# Mutational analysis of a nanobody designed against the tryptophan synthase alpha chain

The target was the tryptophan synthase alpha chain (TrpA) of *Haloarcula marismortui*.

Target sequence: MGLERAFADEPAFVPYLAAGDPNYEASLEYVEALARGGADVIELGLPFSEPIAEGKTIQNAIVRSLEAGMTPDRFFQFVEDLDVDVPLVCMTYYNLIYQYGEGDSESRSDSENASGETASQGPRPFVEKAAAVGIEGLVVPDLPGEEAGPLRTACDEFDLDLVFIVAPTTKGDRLERMLEQVSGYVYVQARLGVTGAREDVDDATEDSLARLSDWDVPKAVGFGIKTGAHAERIVSAGADGIIVGSALVDIVAEGHENGDSTDAVADRLEAKARELKEGALRGAAERPQPERT

Starting nanobody sequence, numbered sequentially: EVQLVESGGGLVQAGGSLRLSCAASGFTFSDAHMGWYRQAPGKQRVVVALITSGGSTKYSNSVKGRFTISRDNAKNTVYLQMNSLKPEDTAVYYCARTYYGDYFTLYDHWGQGTQVTVSS

Folding the sequences together gives this model.
């Protein structure tokens, strides 16, 4: 099933959490709470070592997960242990994907490999395993469109969507090459940087969506969204969905720091998810509607 | 178009020094955040050092105190001065332009890489 279906009937809510934050068992409950709260797709972060490149909130989430023992193989088990009905997407970095294929190959089927590749397998072993455990798409922030061919090929073979991030600096032939390879949805980052004046979010979002209007892939906006009111404005401006990460990761972090129970944190995540989804729905109702037919 | 071209790699003995350069073109360099990353054989590409447009720096723990990232906006170049080199510093070193997303770091351009080999 293609991820585009999550955007078909109403604006999609796409939450992110770092898998295994603050630990394996709590994280399962938190992801399931987001599904109960109205998630249409869930992005799961597969933690990457040495996260000093990330902003503080995400760096700390990755460290908590890694210190609790998260690995690629435990991530795949985590996906199998989840009890959710919504599509799952893995967000990670390309070198982790590639390195998985250079290490232990116990996740690969001999019948799949009988088709003729014996050396470094590139991204194929990771993609094969992701498909086998029920992952339906990948987001890879460090993979530019011009380097994406091998990953695109593997995703096509195993029927995974490959989601790309479009930023204001993504222009011209580079944008076109990226959009020729994207499937499922496109992650729209309408502004550069982690902070900015909130009053110009609608204009930047509208400009970004206008640049993409010739491509039929769903456009989900993933920056600056922390509340139902933010979600409402973004969808009212024309987004097909919203992607929210740091606001949810903050709830997990605060619960961990305060020693709150897993149930209490899960309830807060469910409530925030519901707030965000309801905001997105309000935003869609505010848009000028085409004729019903 | 955007280009990042690394140079200055090579073979050096442990305890030695090397200076990497990354020549940038095709964008307003003074506004960009830049970084050096490395990939050791059989390992993932990991951050070494970052420098913001305003000149603030961060370093991985493995290189702190030994490596210095700097930039020269007049020459559109970012540098990595590598001192007290160790065999574990052996890797391909990449220059990258980066932006922060909500829950990730976007690496929208990578250089081709330059090999550094530190012999014992």
């Amino acid at each position: 099933m293609g991820l585009e279906r999550a955007f078909a009937d109403e604006p999609a809510f796409v939450p992110y959490l770092a898998a295994g934050d603050p630990n394996y068992e709590a994280s399962l409950e938190y992801v399931e709470a987001l599904a109960r709260g109205g998630a249409d797709v869930i992005e799961l972060g597969l933690p990457f070592s040495e996260p000093i490149a990330e902003g503080k909130t995400i760096q700390n989430a990755i460290v908590r997960s890694l210190e609790a023992g998260m690995t690629p193989d435990r991530f795949f088990q985590f996906v199998e242990d989840l009890d959710v009905d919504v599509p799952l997407v893995c967000m990670t970095y390309y070198n982790l994907i590639y390195q998985y294929g250079e290490g232990d190959s116990e996740s690969r089927s001999d019948s799949e490999n009988a088709s003729g590749e014996t050396a470094s397998q590139g991204p194929r072993p990771f993609v094969e395993k992701a498909a086998a455990v029920g992952i339906e798409g990948l987001v890879v922030p460090d993979l530019p469109g011009e380097e994406a061919g091998p990953l695109r090929t593997a995703c096509d073979e195993f029927d995974l969507d490959l989601v790309f991030i479009v930023a204001p600096t993504t222009k011209g032939d580079r944008l076109e090459r990226m959009l020729e390879q994207v499937s499922g949805y496109v992650y729209v980052q309408a502004r550069l940087g982690v902070t900015g004046a909130r009053e110009d979010v609608d204009d930047a979002t509208e400009d970004s969506l206008a640049r993409l209007s010739d491509w039929d892939v769903p456009k989900a906006v993933g920056f600056g969204i922390k509340t139902g009111a933010h979600a409402e404005r973004i969808v009212s401006a024309g987004a097909d969905g919203i992607i929210v990460g740091s606001a949810l990761v903050d709830i997990v972090a605060e619960g961990h720091e305060n020693g709150d129970s897993t149930d209490a944190v899960a309830d807060r995540l469910e409530a925030k998810a519901r707030e965000l989804k309801e905001g997105a729905l309000r935003g869609a109702a505010e848009r000028p509607q085409p004729e019903r037919t | 178009e955007v280009q990042l071209v690394e140079s200055g790699g090579g073979l050096v003995q442990a305890g030695g020094s090397l200076r990497l350069s990354c020549a940038a073109s095709g964008f307003t360099f003074s506004d960009a955040h830049m970084g050096w990353y490395r990939q050791a054989p059989g390992k993932q590409r990991v951050v070494v050092a970052l420098i913001t447009s305003g000149g603030s720096t961060k370093y991985s723990n493995s290189v702190k105190g030994r490596f210095t990232i700097s930039r020269d906006n007049a020459k559109n170049t970012v540098y990595l001065q590598m001192n007290s080199l160790k065999p574990e510093d052996t890797a391909v070193y990449y220059c990258a332009r980066t932006y922060y997303g909500d829950y990730f770091t976007l690496y929208d351009h990578w250089g081709q890489g330059t090999q550094v080999t530190v012999s014992s």

All structures and mutational effects described here were predicted computationally, and none was measured by experiment.

## L106I

Taken alone, the L106I mutant was predicted to bind about as tightly as its parent, the starting design, which was retained. In the binder's CDR3, Leu106 had packed against target Pro141 and Ile165, whereas isoleucine lay against target Ala167 and Gln189. The branched side chain appeared to exchange one patch of contact for another of similar value.

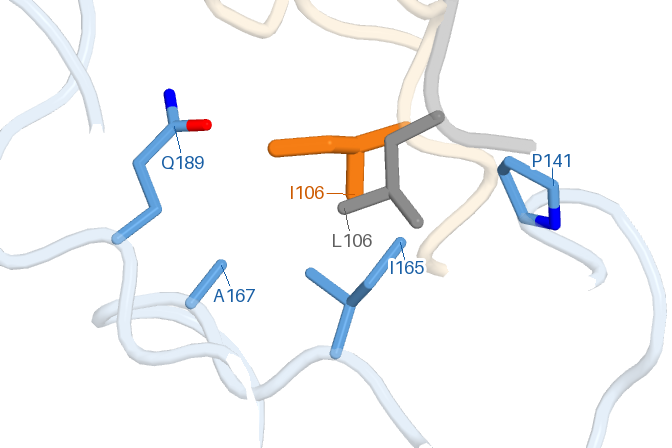
L106I near target Pro141, Ile165, Ala167 and Gln189, with the old side chain in gray, the new one in orange and target residues in blue. The close-ups each come from a single predicted structure, whose polar contacts are dashed; the text follows the consensus of the predictions, so the two can differ.

## Y99I+D102V+L106Y

Judged against the parent, Y99I+D102V+L106Y conferred greatly diminished predicted binding and was discarded. In the parent's CDR3, Tyr99 had rested on target Thr169 and Leu192, and Asp102 had formed hydrogen bonds with the backbone of target Gly245 and Ser246 and with the Ser246 side chain. The mutant could not be placed reliably on the target. Valine cannot make those bonds, and tyrosine may have been too bulky at position 106, but the individual effects were not separated.

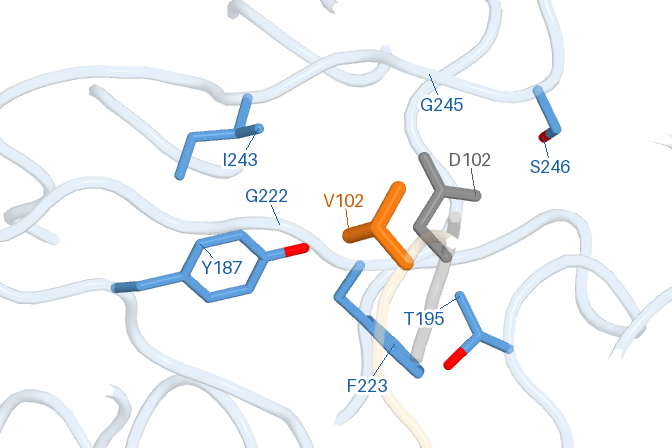
D102V among target residues including Phe223, Gly245 and Ser246.

## D31E+S56D

Per the model, D31E+S56D probably enhanced recognition of the target, and this mutant became the parent. Neither position 31 in CDR1 nor position 56 in CDR2 touched the target consistently, before or after mutation. Elsewhere, binder Lys58 and Tyr100 gained packing against target Ile52 and Gly55, respectively, and binder Asn61 gained a hydrogen bond to target Glu50. The benefit may therefore have been indirect, and could not be assigned to either mutation.

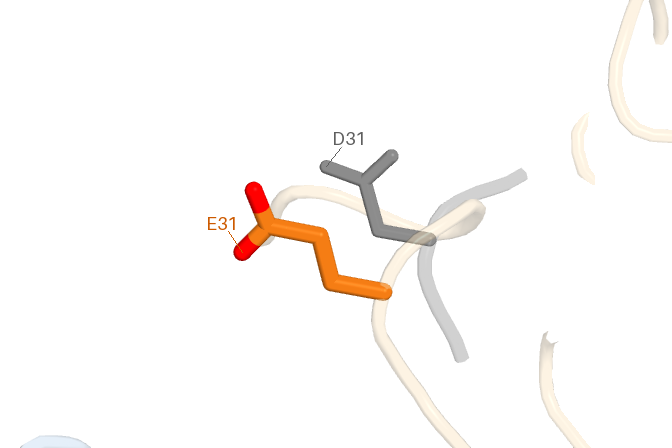
D31E, with no target residue near enough to be drawn.

## Y103W

The Y103W substitution sharply reduced predicted affinity and was rejected. Tyr103 of CDR3 had occupied a pocket lined by target residues including Tyr16, Ile58, Met91, Tyr187 and Ile243, where it hydrogen-bonded to target Glu43. Tryptophan kept much of the packing but lost contact with both Met91 and Glu43. The pocket thus seemed to suit a ring tipped with a hydroxyl, able to satisfy a carboxylate in otherwise largely hydrophobic surroundings.

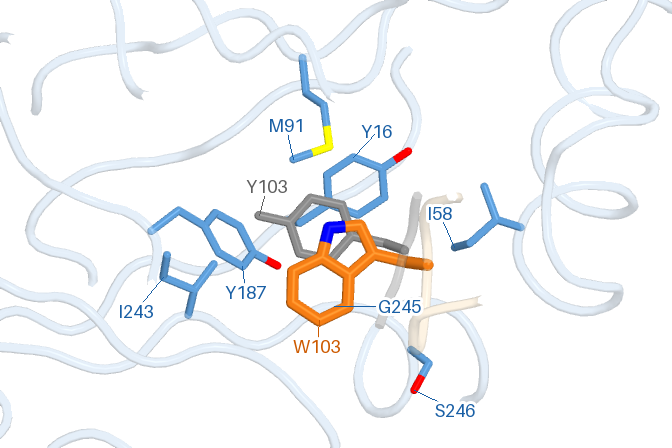
Y103W among target residues including Tyr16, Ile58, Met91 and Tyr187.

## L106I in the D31E+S56D background

On its own, L106I yielded a mutant expected to bind about as tightly as the new parent, and it was not kept. Binder residue 106 gave up target Ile165 for Gln189, again suggesting an even trade in packing.

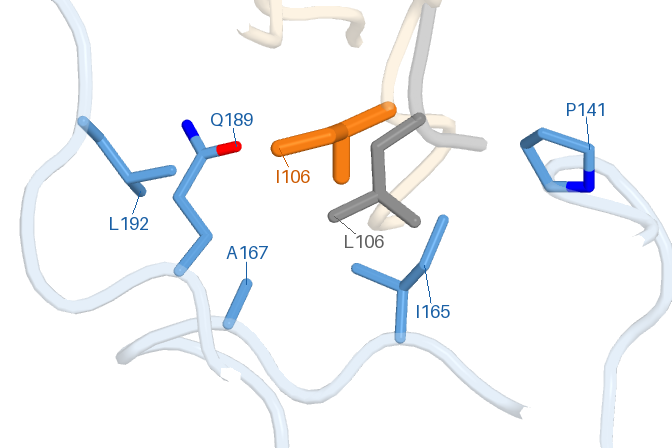
L106I beside target Pro141, Ile165, Ala167, Gln189 and Leu192.

## L50V

Relative to the parent, L50V conferred improved binding in the model and was carried forward. At this CDR2 position, both leucine and valine packed against target Ala53, while binder Lys58 gained a hydrogen bond to target Gln59. The shorter side chain may have let this face of the nanobody settle more comfortably against the target loop without sacrificing hydrophobic contact.

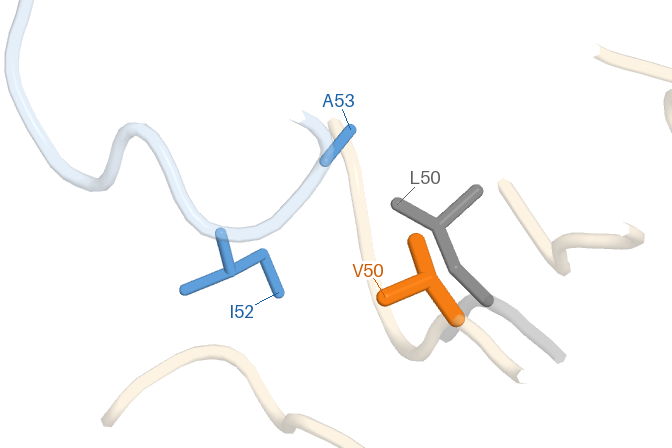
L50V beside target Ile52 and Ala53.

## Y100L+Y103T

According to the model, Y100L+Y103T probably impaired recognition, so the parent stood. Binder Leu100 preserved the tyrosine's contacts with target Glu54, Gly55 and Gln189 and added Val194. Binder Thr103 hydrogen-bonded to target Tyr187, but lacked the bond to Glu43 and the packing against Met91 and Ile243. An underfilled pocket was a plausible cause, although neither CDR3 mutation was examined alone.

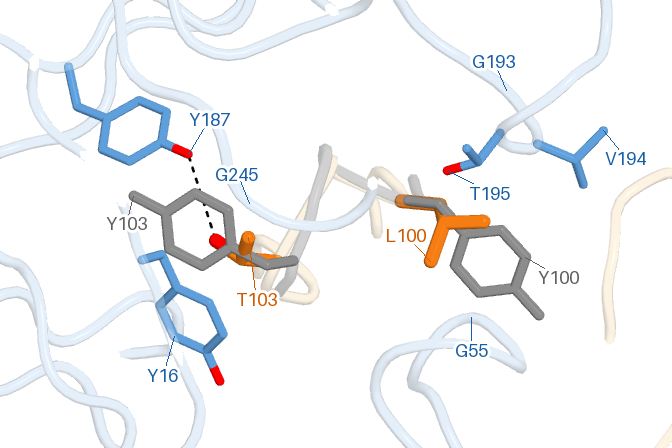
Y100L+Y103T among target residues including Tyr16, Gly55, Tyr187 and Val194.

## L106I in the D31E+L50V+S56D background

The L106I substitution was neutral with respect to computed affinity and was not adopted. Binder residue 106 once more shifted from target Ile165 to Gln189, and added packing between binder Asp102 and target Phe223 brought no evident advantage.

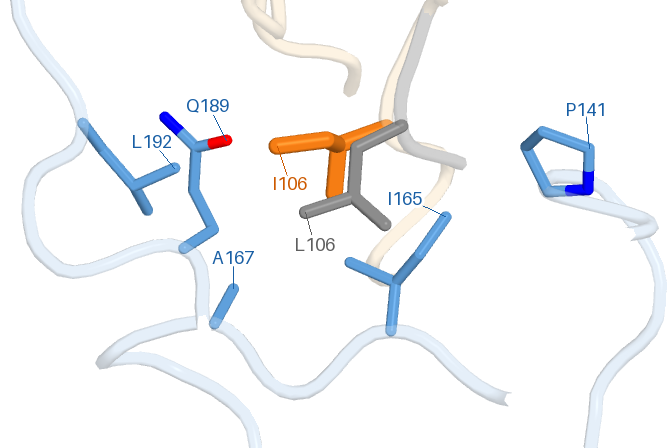
L106I with target Pro141, Ile165, Ala167, Gln189 and Leu192.

## L106I+H109Y

The L106I+H109Y mutant was predicted to bind about as tightly as the parent, which remained in place. Binder Ile106 again met target Gln189 instead of Ile165. At the end of CDR3, His109 had only grazed target Thr169 and Arg174, whereas tyrosine packed against both and hydrogen-bonded to the Thr169 backbone. These interactions may have done little more than repay the cost of removing water from polar groups.

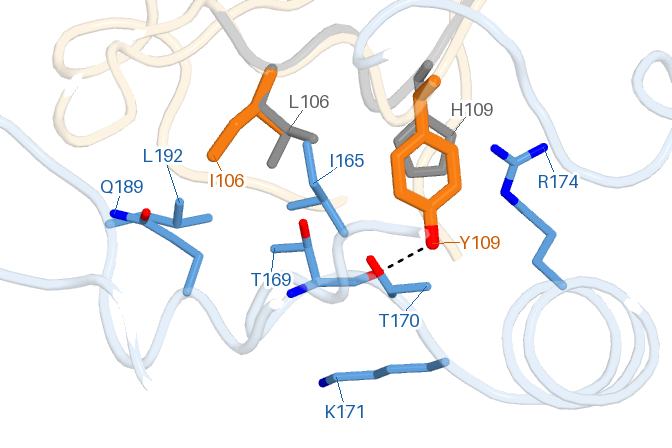
L106I+H109Y among target residues including Ile165, Thr169, Arg174 and Gln189.

## H109Y

Judged against the same parent, H109Y conferred no appreciable change in predicted binding and was set aside. Binder Tyr109 replaced the glancing contacts of histidine with hydrogen bonds to target Arg174 and the Thr169 backbone, while binder Lys58 lost its bond to target Gln59. Closer contact at position 109 therefore seemed to be worth little, with or without L106I.

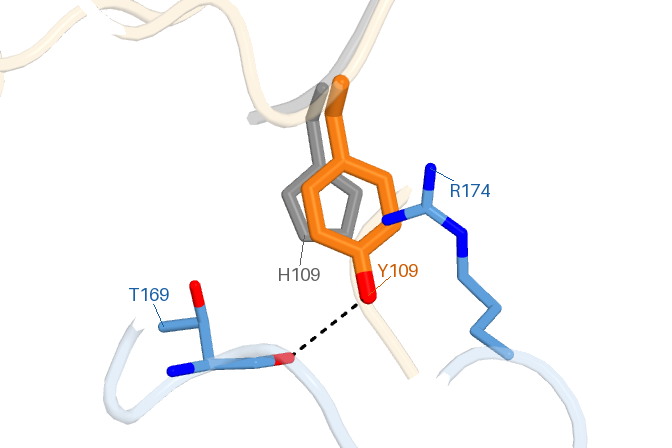
H109Y beside target Thr169 and Arg174.

## E31D+H33Y+D56S

Per the model, E31D+H33Y+D56S probably impaired recognition severely, and the mutant was discarded. It reversed the earlier favorable pair and placed a larger ring at position 33 in CDR1. None of these binder positions made persistent contact with the target in either design. Binder Gln44 lost its packing against target Asn95, but other contacts were gained, and the interface did not explain so large a decline.

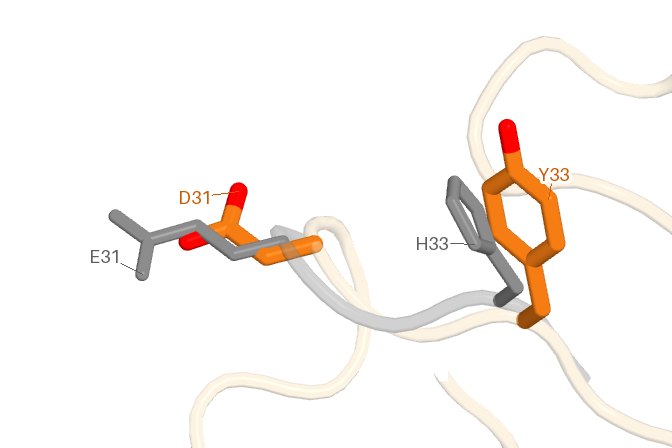
E31D+H33Y, with no target residue close enough to be shown.

## F27L+L106I

The F27L+L106I substitutions enhanced predicted affinity, and this mutant became the parent. In CDR1, Phe27 had made no stable contact, whereas leucine reached target Thr169. Binder Ile106 left target Ile165 for Gln189 and Leu192, and binder Tyr99, Asp102 and Tyr103 gained packing against target Gly193, Phe223 and Glu43, respectively. Because L106I alone had been neutral in the same parent, the gain appeared to require F27L, either by itself or in cooperation with Ile106.

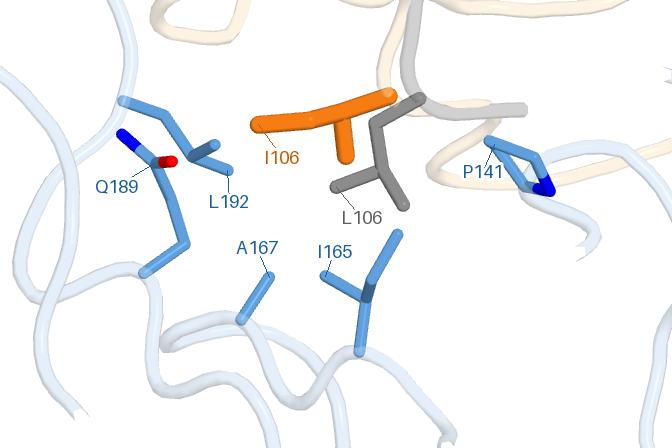
L106I shown with target Pro141, Ile165, Ala167, Gln189 and Leu192.

## Y107S

Taken alone, the Y107S mutant was expected to bind less tightly than the parent and was rejected. Tyr107 of CDR3 had lain against target Tyr93 and Asp142, but serine reached only Asp142. Binder Val50 and Lys58 also lost contact with target Ile52. The aromatic ring may thus have both supplied local packing and helped to seat the wider interface.

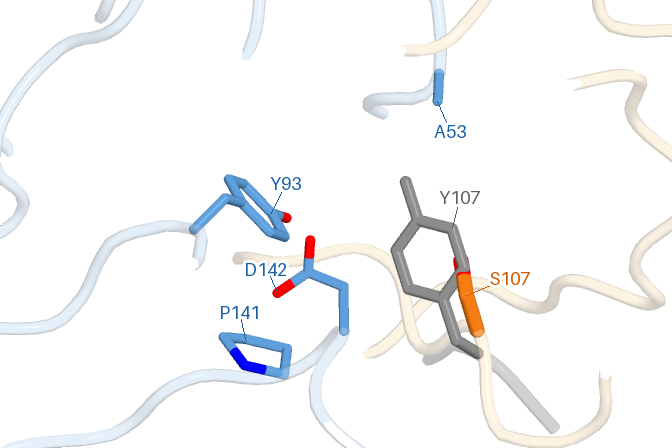
Y107S near target Ala53, Tyr93, Pro141 and Asp142.

## L27S+H109Y

Compared with the parent, L27S+H109Y conferred essentially no change in modelled binding and was not carried forward. Binder Ser27 lost the leucine's contact with target Thr169, while binder Tyr109 packed against and hydrogen-bonded to target Arg174. The two effects may have cancelled. Alternatively, the earlier gain may have owed more to removing phenylalanine from position 27 than to the contact made by leucine.

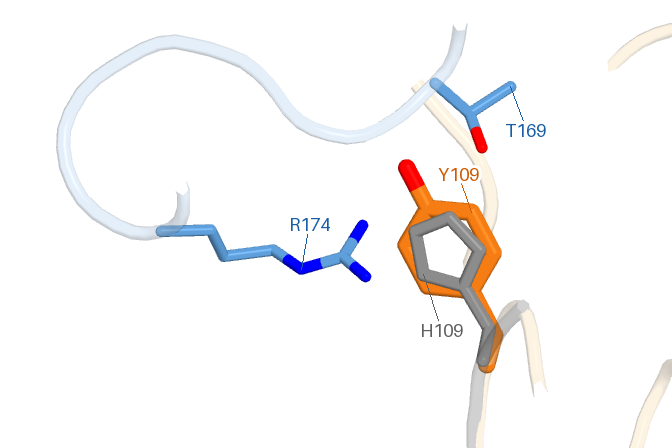
H109Y with target Thr169 and Arg174.

## F27L+D31E+L50V+S56D+L106I

The best design overall carried F27L+D31E+L50V+S56D+L106I and was predicted to bind far better than the starting nanobody. Its interface was modelled with confidence, and in it binder Glu31, which had initially lacked a partner, hydrogen-bonded to target Thr195.

Final nanobody sequence: EVQLVESGGGLVQAGGSLRLSCAASGLTFSEAHMGWYRQAPGKQRVVVAVITSGGDTKYSNSVKGRFTISRDNAKNTVYLQMNSLKPEDTAVYYCARTYYGDYFTIYDHWGQGTQVTVSS

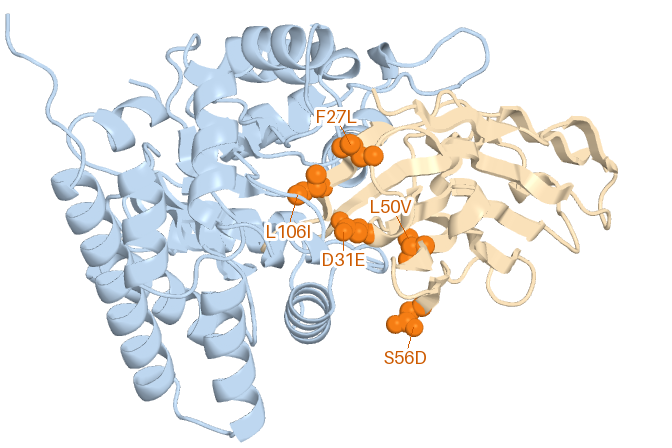
The whole final complex, with the target in pale blue, the binder in pale orange and side chains that differ from the starting design as orange spheres.

## Features favored by the predictions

The predictions favored an interface carried by CDR3. The clearest preferences were for tyrosine at binder position 103, filling the pocket and bonding to target Glu43, and for a large aromatic side chain at position 107, against target Tyr93 and Asp142. Binder Asp102 supplied hydrogen-bond acceptors to target Gly245 and Ser246, and binder Tyr99 covered target Leu192 and Gly193, although these two were only ever replaced together. Binder Phe104 contributed hydrophobic packing, and binder Thr105 and Asp108 hydrogen bonds, but their importance was not tested.

The predicted gains came with modest changes around this core: a small hydrophobic valine at binder position 50, the acidic pair Glu31 and Asp56, and Leu27 together with Ile106. Position 106 accepted leucine or isoleucine, and position 109 histidine or tyrosine. The predictions argued against enlarging binder Tyr103 to tryptophan or trimming Tyr107 to serine, and against the combinations Y100L+Y103T, Y99I+D102V+L106Y and E31D+H33Y+D56S. Overall, they favored preserving the aromatic and hydrogen-bonding residues of CDR3 while making small adjustments in CDR1 and CDR2.